User: The target is a globin domain-containing protein from Endopterygota.

Target sequence: MGCKLSQLASSEFHSDPFHRPPPPSDPRSPLTTKQQYCMLASWKGIFRQIEKTGIILFVKLFEENEELLHLFEKFRELRTKEAIVSSAELAEHATQVMHTLDEGIKGLADMDSFFAYVRHVGGTHRQVPGFKAENFLKIEQPFLEAAKTTLGDRYTPNIENIYKLTIRFILENLVKGYEDGGNENEIQKQM

Starting minibinder: MSREERIRRIEATLAYMAAILPRLEALIRESPEGSEESRDLRRYRREFRAFMASYLARALEELEQ

Here is the predicted structure of the unmutated complex.
Amino acid sequence: MGCKLSQLASSEFHSDPFHRPPPPSDPRSPLTTKQQYCMLASWKGIFRQIEKTGIILFVKLFEENEELLHLFEKFRELRTKEAIVSSAELAEHATQVMHTLDEGIKGLADMDSFFAYVRHVGGTHRQVPGFKAENFLKIEQPFLEAAKTTLGDRYTPNIENIYKLTIRFILENLVKGYEDGGNENEIQKQM
Amino acid sequence: MSREERIRRIEATLAYMAAILPRLEALIRESPEGSEESRDLRRYRREFRAFMASYLARALEELEQ
């Protein structure tokens, strides 16, 4: 059960007669301060097994969203026309997706940095032929399944709720970055 | 898109999916025997293989149209 949230609540009774309420979280964050602590602690388990989680994510993503296979293969073809995809290359790609999520999750501790990073990543996807904003939203269920498998018994209903709030918020802001990236003022040197 | 380009695209997509399988097999080998994790991973492998077979069948049907 090991969520730090319950431990923080317990400390109110026995060790501090002058207990203050926990400080409010940033109101723009989808998580309370206690939930954010719990998320970051739990996330260490995912990060230690980031390739495993990424592979499971890709399995579920493609199985549930076959059309994304064409996007990934087309994007790969644009980068290299001769290479047959190797298992190592695929694992690296899945791990890169997981690192983007990791940056978003860690960024919840500083919401200005979170919005800047996540919305920028969203915007860069306008350069991917055939990519649509709603493609980001397809990640939610595969991600939750991958997290559940990786964490095992530590994936309690409370942890599941925290992960749902977190991934939905990240994906919504990726979408917003994508939609805003059509702005002429966006600085993109890659084209 | 020419028929040849469509065939090449189908083959590349299948190769991309097939590259997942060795990683999934390694994860299964590393998982604790008899664990829920091991059962989940084996289910994912079974379902993904079925998905690949279904994709191939549909892709071949579309190619004939």
């Amino acid at each position: 059960m090991g969520c730090k949230l319950s431990q923080l609540a317990s400390s109110e009774f026995h060790s501090d007669p002058f207990h203050r309420p926990p400080p409010p979280s940033d109101p723009r964050s989808p998580l309370t301060t206690k939930q954010q602590y719990c998320m970051l602690a739990s996330w260490k388990g995912i990060f230690r097994q980031i390739e495993k989680t990424g592979i499971i994510l890709f399995v579920k993503l493609f199985e549930e969203n076959e059309e994304l296979l064409h996007l990934f293969e087309k994007f790969r073809e644009l980068r290299t026309k001769e290479a047959i995809v190797s298992s190592a290359e695929l694992a690296e790609h899945a791990t890169q997706v997981m690192h983007t999520l990791d940056e978003g999750i860690k960024g919840l501790a500083d919401m200005d940095s979170f919005f800047a990073y996540v919305r920028h990543v969203g915007g860069t996807h306008r350069q991917v032929p055939g990519f649509k904003a709603e493609n980001f939203l397809k990640i939610e269920q595969p991600f939750l399944e991958a997290a559940k498998t990786t964490l095992g018994d530590r994936y309690t209903p409370n942890i599941e709720n925290i992960y749902k709030l977190t991934i939905r918020f990240i994906l919504e802001n990726l979408v917003k970055g994508y939609e805003d990236g059509g702005n002429e003022n966006e600085i993109q040197k890659q084209m | 898109m020419s028929r040849e380009e469509r065939i090449r695209r189908i083959e590349a997509t299948l190769a991309y999916m097939a590259a997942i399988l060795p990683r999934l097999e390694a994860l299964i080998r590393e998982s604790p025997e008899g664990s829920e994790e091991s059962r989940d991973l084996r289910r994912y492998r079974r379902e993904f293989r079925a998905f690949m077979a279904s994709y191939l069948a549909r892709a071949l049907e579309e190619l004939e149209q």

Model: All structures and outcomes here come from computer predictions of the binding interface, not from measurements.

User: The first step edits the starting template with A12S and E47R, in the binder's first and second helices respectively. What happens?

Model: The pair is predicted to be harmful. S12 adds a hydrogen bond to the target's E73. R47 trades a salt bridge with the target's K60 for one with E63, and now faces K60's like charge. Elsewhere, the binder's R43 loses its salt bridge to the target's E145. Such losses may outweigh the gains, though neither edit is tested alone.

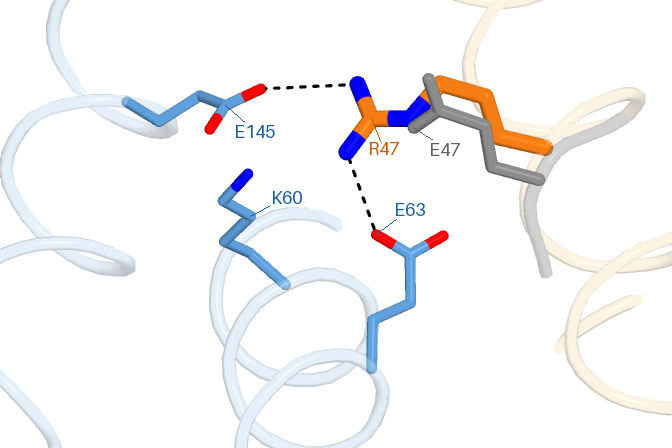
E47R near the target's K60, E63 and E145, with the old side chain gray, the new one orange and target residues blue. Dashes in these pictures mark polar contacts in a single prediction; some don't hold up in repeat predictions, and the text doesn't count them.

User: What about L27Y with F48L?

Model: Together they are computed to be strongly unfavorable, and no reliable binding pose emerges. In the template, L27 rests on the target's K52 and I55, and F48 on V59. One side chain grows while the other shrinks, and either could disturb the fit.

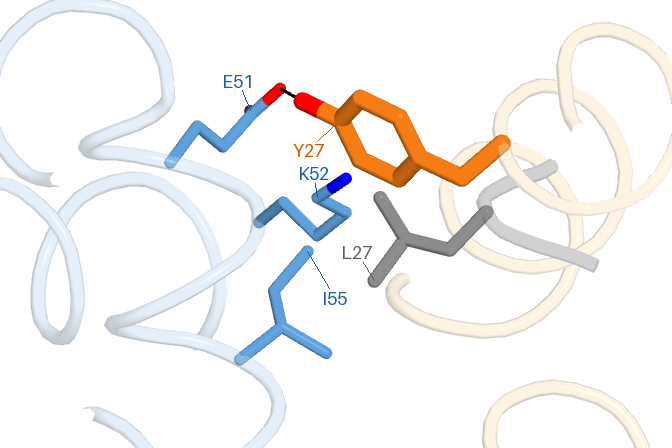
L27Y beside the target's E51, K52 and I55.

User: And Y16L with L41W?

Model: This step is predicted to be very harmful, leaving the binder's placement uncertain. Y16 lies against the target's F62, F72, V85 and L90 and hydrogen bonds to H93, while L41 touches I56. Leucine lacks tyrosine's reach and hydroxyl, and tryptophan may crowd its site.

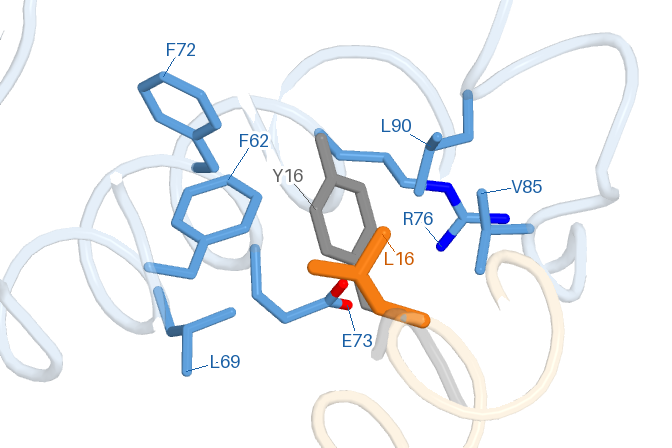
Y16L, overlaid on the template's pose, among the target's F62, F72, V85 and L90.

User: What does Y55L do alone?

Model: It is computed to be highly unfavorable, with no dependable pose. The binder's Y55, in the second helix, leans on the target's E66. A ring with a polar tip may suit that charged surface better than leucine, though this contact hardly explains so large an effect.

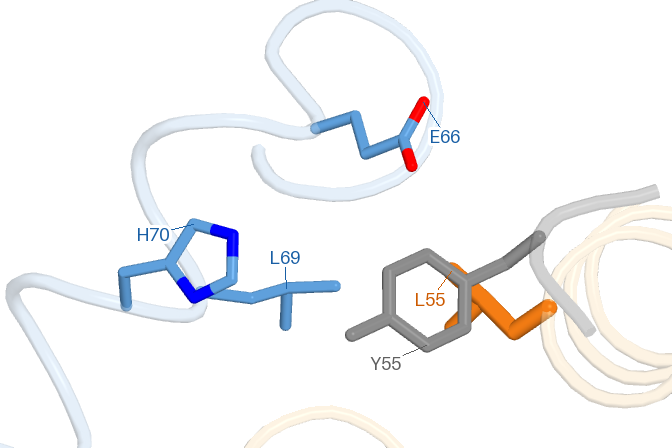
Y55L near the target's E66, L69 and H70.

User: How about A12H?

Model: That edit is predicted to be harmless, but brings no real gain, so the template stays. Alanine touches the target's E73, whereas histidine touches A83. The position seems to have room for a larger side chain.

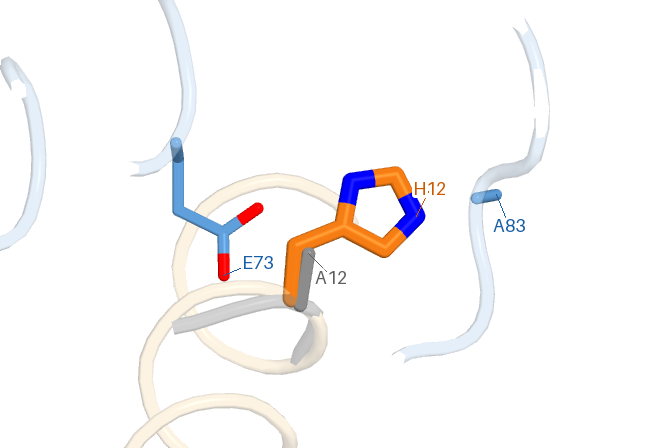
A12H with the target's E73 and A83.

User: What comes of T13S and R23Q, both in the first helix?

Model: The prediction is that they are very harmful, and the complex has no trustworthy arrangement. In the template, T13 touches the target's L69. R23 forms a salt bridge with the target's E51, hydrogen bonds to the backbone of S87 and lies along I55 and A91. Shorter, neutral glutamine cannot make that salt bridge, a plausible cost, although serine's part is unknown.

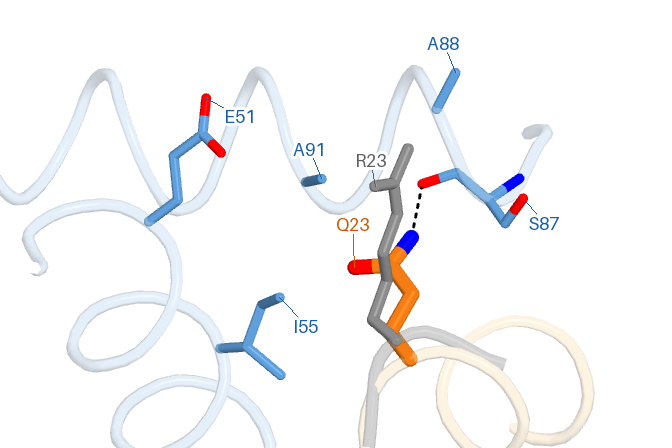
R23Q near the target's E51, I55, S87 and A91.

User: Suppose the binder takes T13L and F51E?

Model: These too are computed to be strongly unfavorable, without a convincing pose. The binder's F51 covers the target's F62, E63, E66 and L69. Glutamate would put a negative charge beside two acids and remove aromatic packing. Leucine at 13 might also crowd L69.

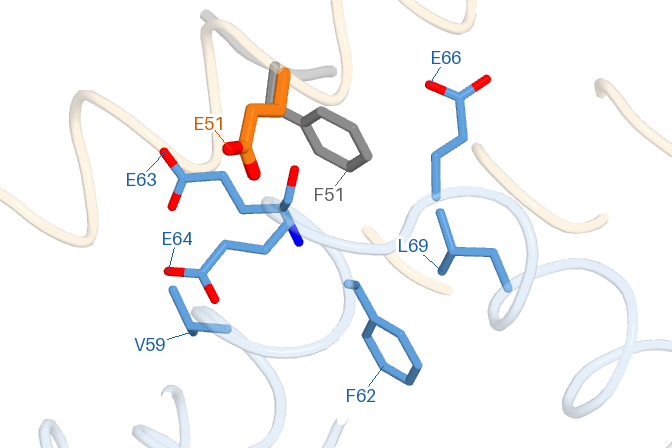
F51E, overlaid on the template's pose, facing the target's F62, E63, E66 and L69.

User: And L27E with Y44K?

Model: The combination is predicted to be severely harmful, and no pose can be trusted. Y44, in the second helix, lies across the target's I56, K60, E145 and T149, hydrogen bonding to the last two. Lysine there could repel K60, while glutamate at 27 would replace a nonpolar contact with the target's I55. Either may contribute.

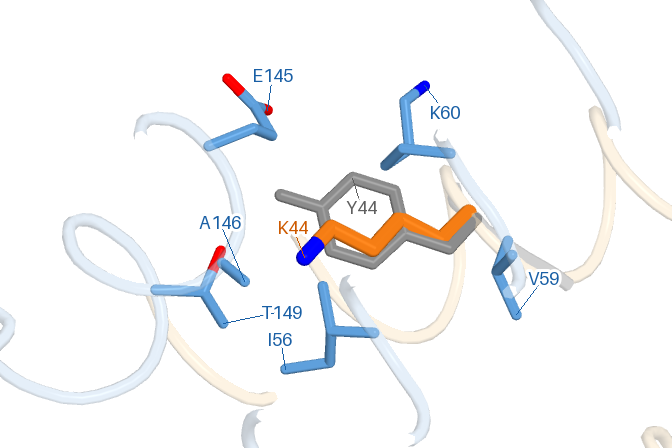
Y44K, overlaid on the template's pose, near the target's I56, K60, E145 and T149.

User: How do A12G and I20L fare?

Model: They are predicted to be helpful, and both enter the template. G12 only grazes the target's E73, which the binder's Y16 now contacts. I20 touches the target's F62 and L90, while L20 keeps those and reaches I55, F58 and V59. Leucine branches farther from the backbone and may fill this hydrophobic patch better, but the credit belongs to the pair.

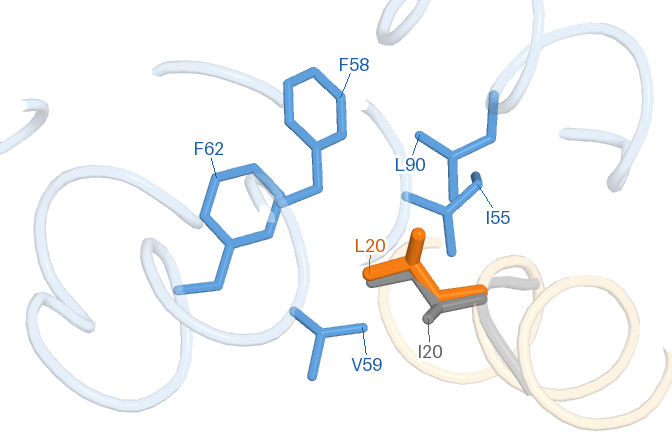
I20L among the target's I55, F58, V59, F62 and L90.

User: What about A15E with R23K?

Model: This pair is computed to be highly unfavorable. A15 just brushes the target's V85, and E15 finds no lasting contact. K23 still touches the target's I55 and A91, but loses the bonds to E51 and S87. The binder's Y16 also leaves the target's F62. Positive charge alone apparently does not reproduce arginine's contacts, though E15 may share the blame.

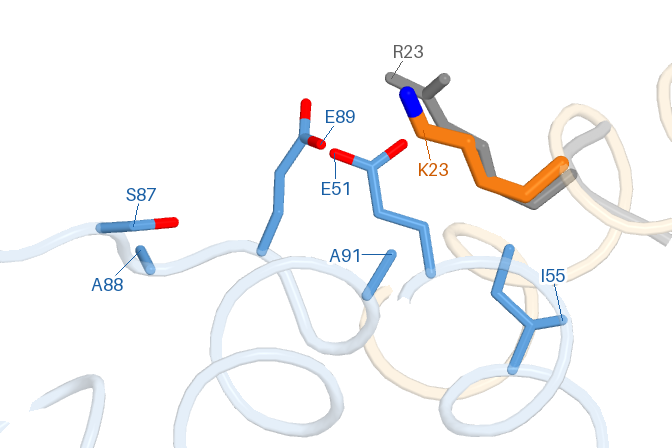
R23K near the target's E51, I55, S87 and A91.

User: And A19I with E47R?

Model: Predicted to be very harmful, this step yields no reliable pose. The binder's A19 sits against the target's L90, with a backbone hydrogen bond to S87 in a loop. Branched isoleucine may not fit so close. R47 would again face the target's K60, so the cause stays open.

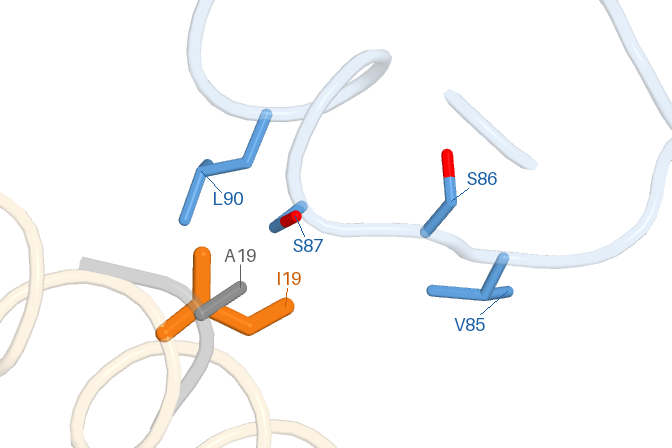
A19I beside the target's V85, S86, S87 and L90.

User: What does L20Q do?

Model: It is computed to be strongly unfavorable, and the binder's placement becomes uncertain. L20 is surrounded by the target's I55, F58, V59, F62 and L90. A polar amide would find few hydrogen-bond partners there, so this single edit suggests the position needs a hydrophobic side chain.

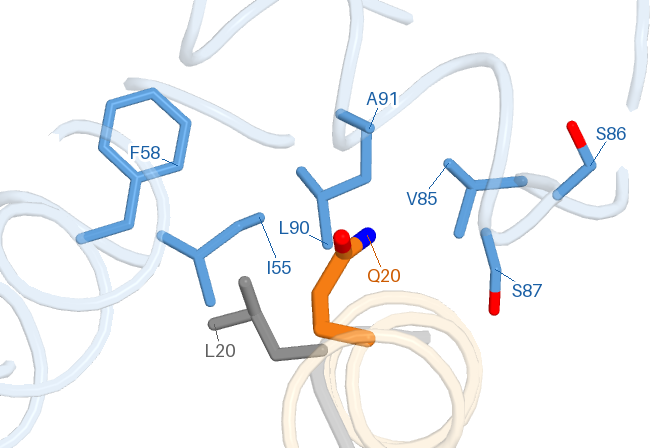
L20Q, overlaid on the template's pose, near the target's I55, F58 and L90.

User: How about M17F and A19L?

Model: These edits are predicted to be harmful. M17 touches the target's L69, but F17 has no consistent partner. L19 contacts the target's S87 and L90 without the backbone hydrogen bond, and the binder's T13 loses hold of L69 and H70. The added bulk may shift the first helix.

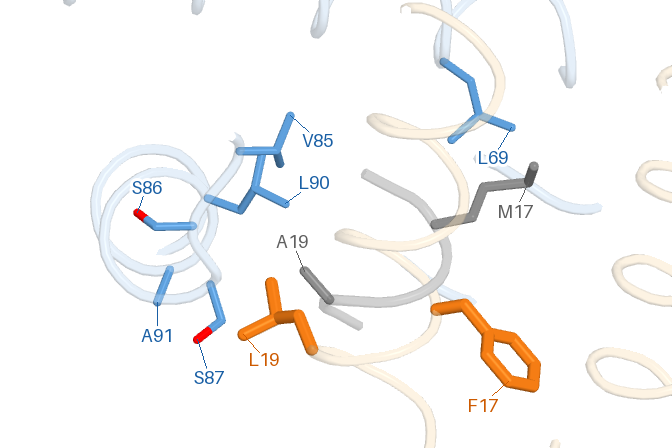
M17F and A19L with the target's L69, S87 and L90.

User: What happens with L27Y alone?

Model: It is computed to be favorable and joins the template. Tyrosine keeps leucine's contacts with the target's K52 and I55, and adds hydrogen bonds to E51 and the backbone of K52. The binder's R23 lets go of the target's S87, while D40 gains a hydrogen bond to T149. A ring with a hydroxyl seems to suit this partly charged site. That points to F48L as the earlier pair's problem, though the template has changed since.

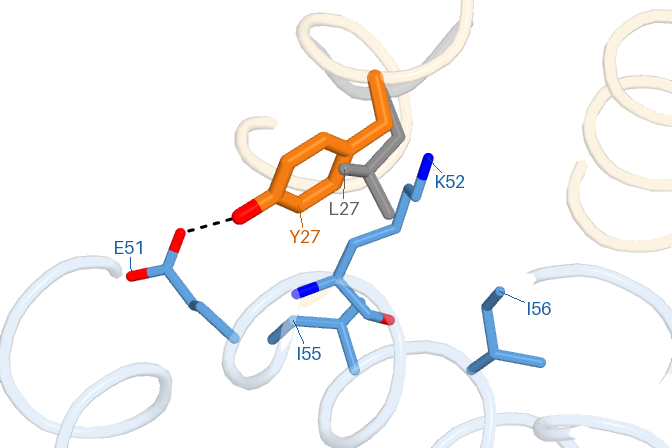
L27Y with the target's E51, K52, I55 and I56.

User: And E37K, in the second helix?

Model: That edit is predicted to be very harmful. E37 forms a salt bridge with the target's K52, whereas K37 puts two positive charges together. The binder's D40 also loses its bond to the target's T149. Turning attraction into repulsion is the likely cause.

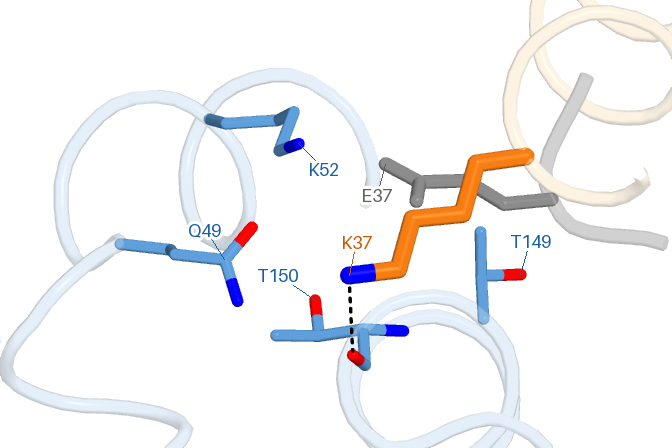
E37K near the target's Q49, K52 and T149.

User: What do G12F and R23A do?

Model: They are computed to be unfavorable. F12 gains packing against the target's F72, E73, R76 and V85, but A23 keeps only I55, giving up A91 and the salt bridge to E51. The binder's T13 and Y16 lose the target's H70 and E73, respectively. Every replacement of R23 so far accompanies a setback, which suggests arginine matters, although each comes with another edit.

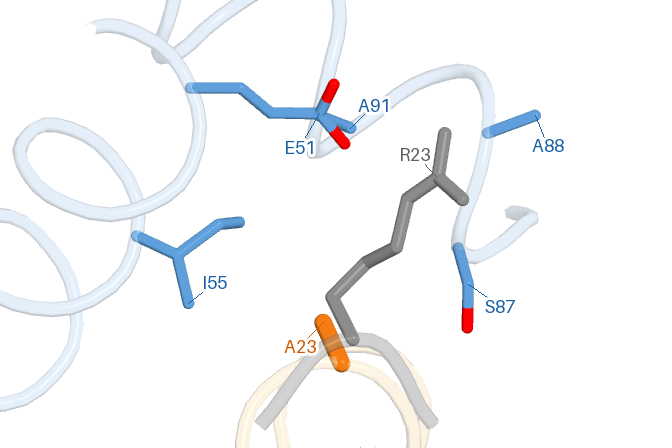
R23A near the target's E51, I55 and A91.

User: How about T13A with Y44I?

Model: The pair is predicted to be helpful, and both edits are kept. A13 stays on the target's L69 but gives up threonine's hydrogen bond to H70. I44 retains the target's I56, K60 and T149 without tyrosine's hydrogen bonds or its contact with E145. Meanwhile, the binder's A19 gains the target's V85, and F48 gains packing and a backbone hydrogen bond with E63. Smaller side chains may let the helices settle better, but other bonds are lost too, and the contacts do not fully explain the gain.

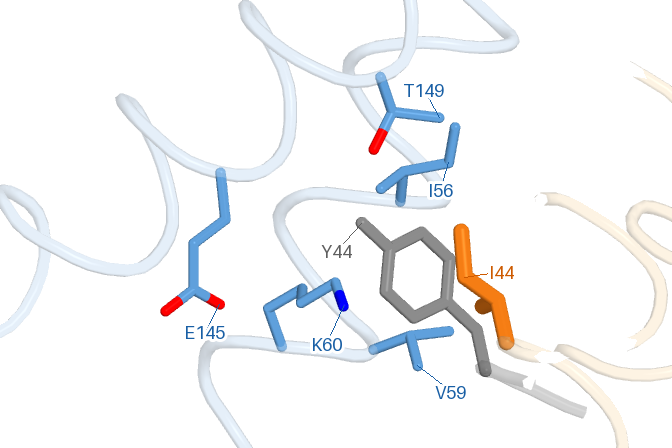
Y44I with the target's I56, V59, K60, E145 and T149.

User: Which design is best overall?

Model: The one carrying A12G, T13A, I20L, L27Y and Y44I. It is predicted to be far better than the start, with a confidently modelled interface.

Its sequence is: MSREERIRRIEGALAYMAALLPRLEAYIRESPEGSEESRDLRRIRREFRAFMASYLARALEELEQ

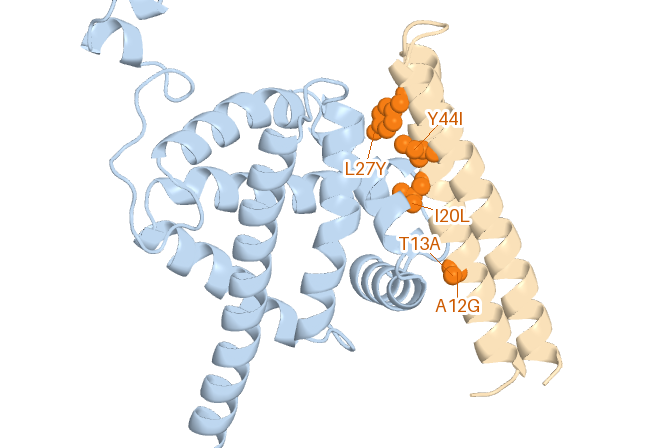
The final complex, with the target pale blue, the binder pale orange and side chains that differ from the start as orange spheres.

User: What does this target want from a binder?

Model: The predictions favor a hydrophobic center, with the binder's L20 against the target's F58, V59, F62 and L90. Around it they retain aromatic side chains: Y16 on the target's F62 and F72, F48 on V59, F51 on F62, and Y55 on E66. The best design has small residues at 12, 13 and 19, methionine at 17 and isoleucine at 44, although histidine is tolerated at 12.

At the edges, they favor complementary polar groups: the binder's R23 and Y27 toward the target's E51, and E37 toward K52. The binder's R58 also pairs with the target's E66, but is never varied.

The clearest things to avoid are a polar residue at 20, a positive charge at 37 and leucine at 55. Paired edits also caution against bulk at 19, replacing R23, shrinking 16 or 48, lysine at 44, arginine at 47 and an acid at 51. Whether any of these designs really binds remains unknown.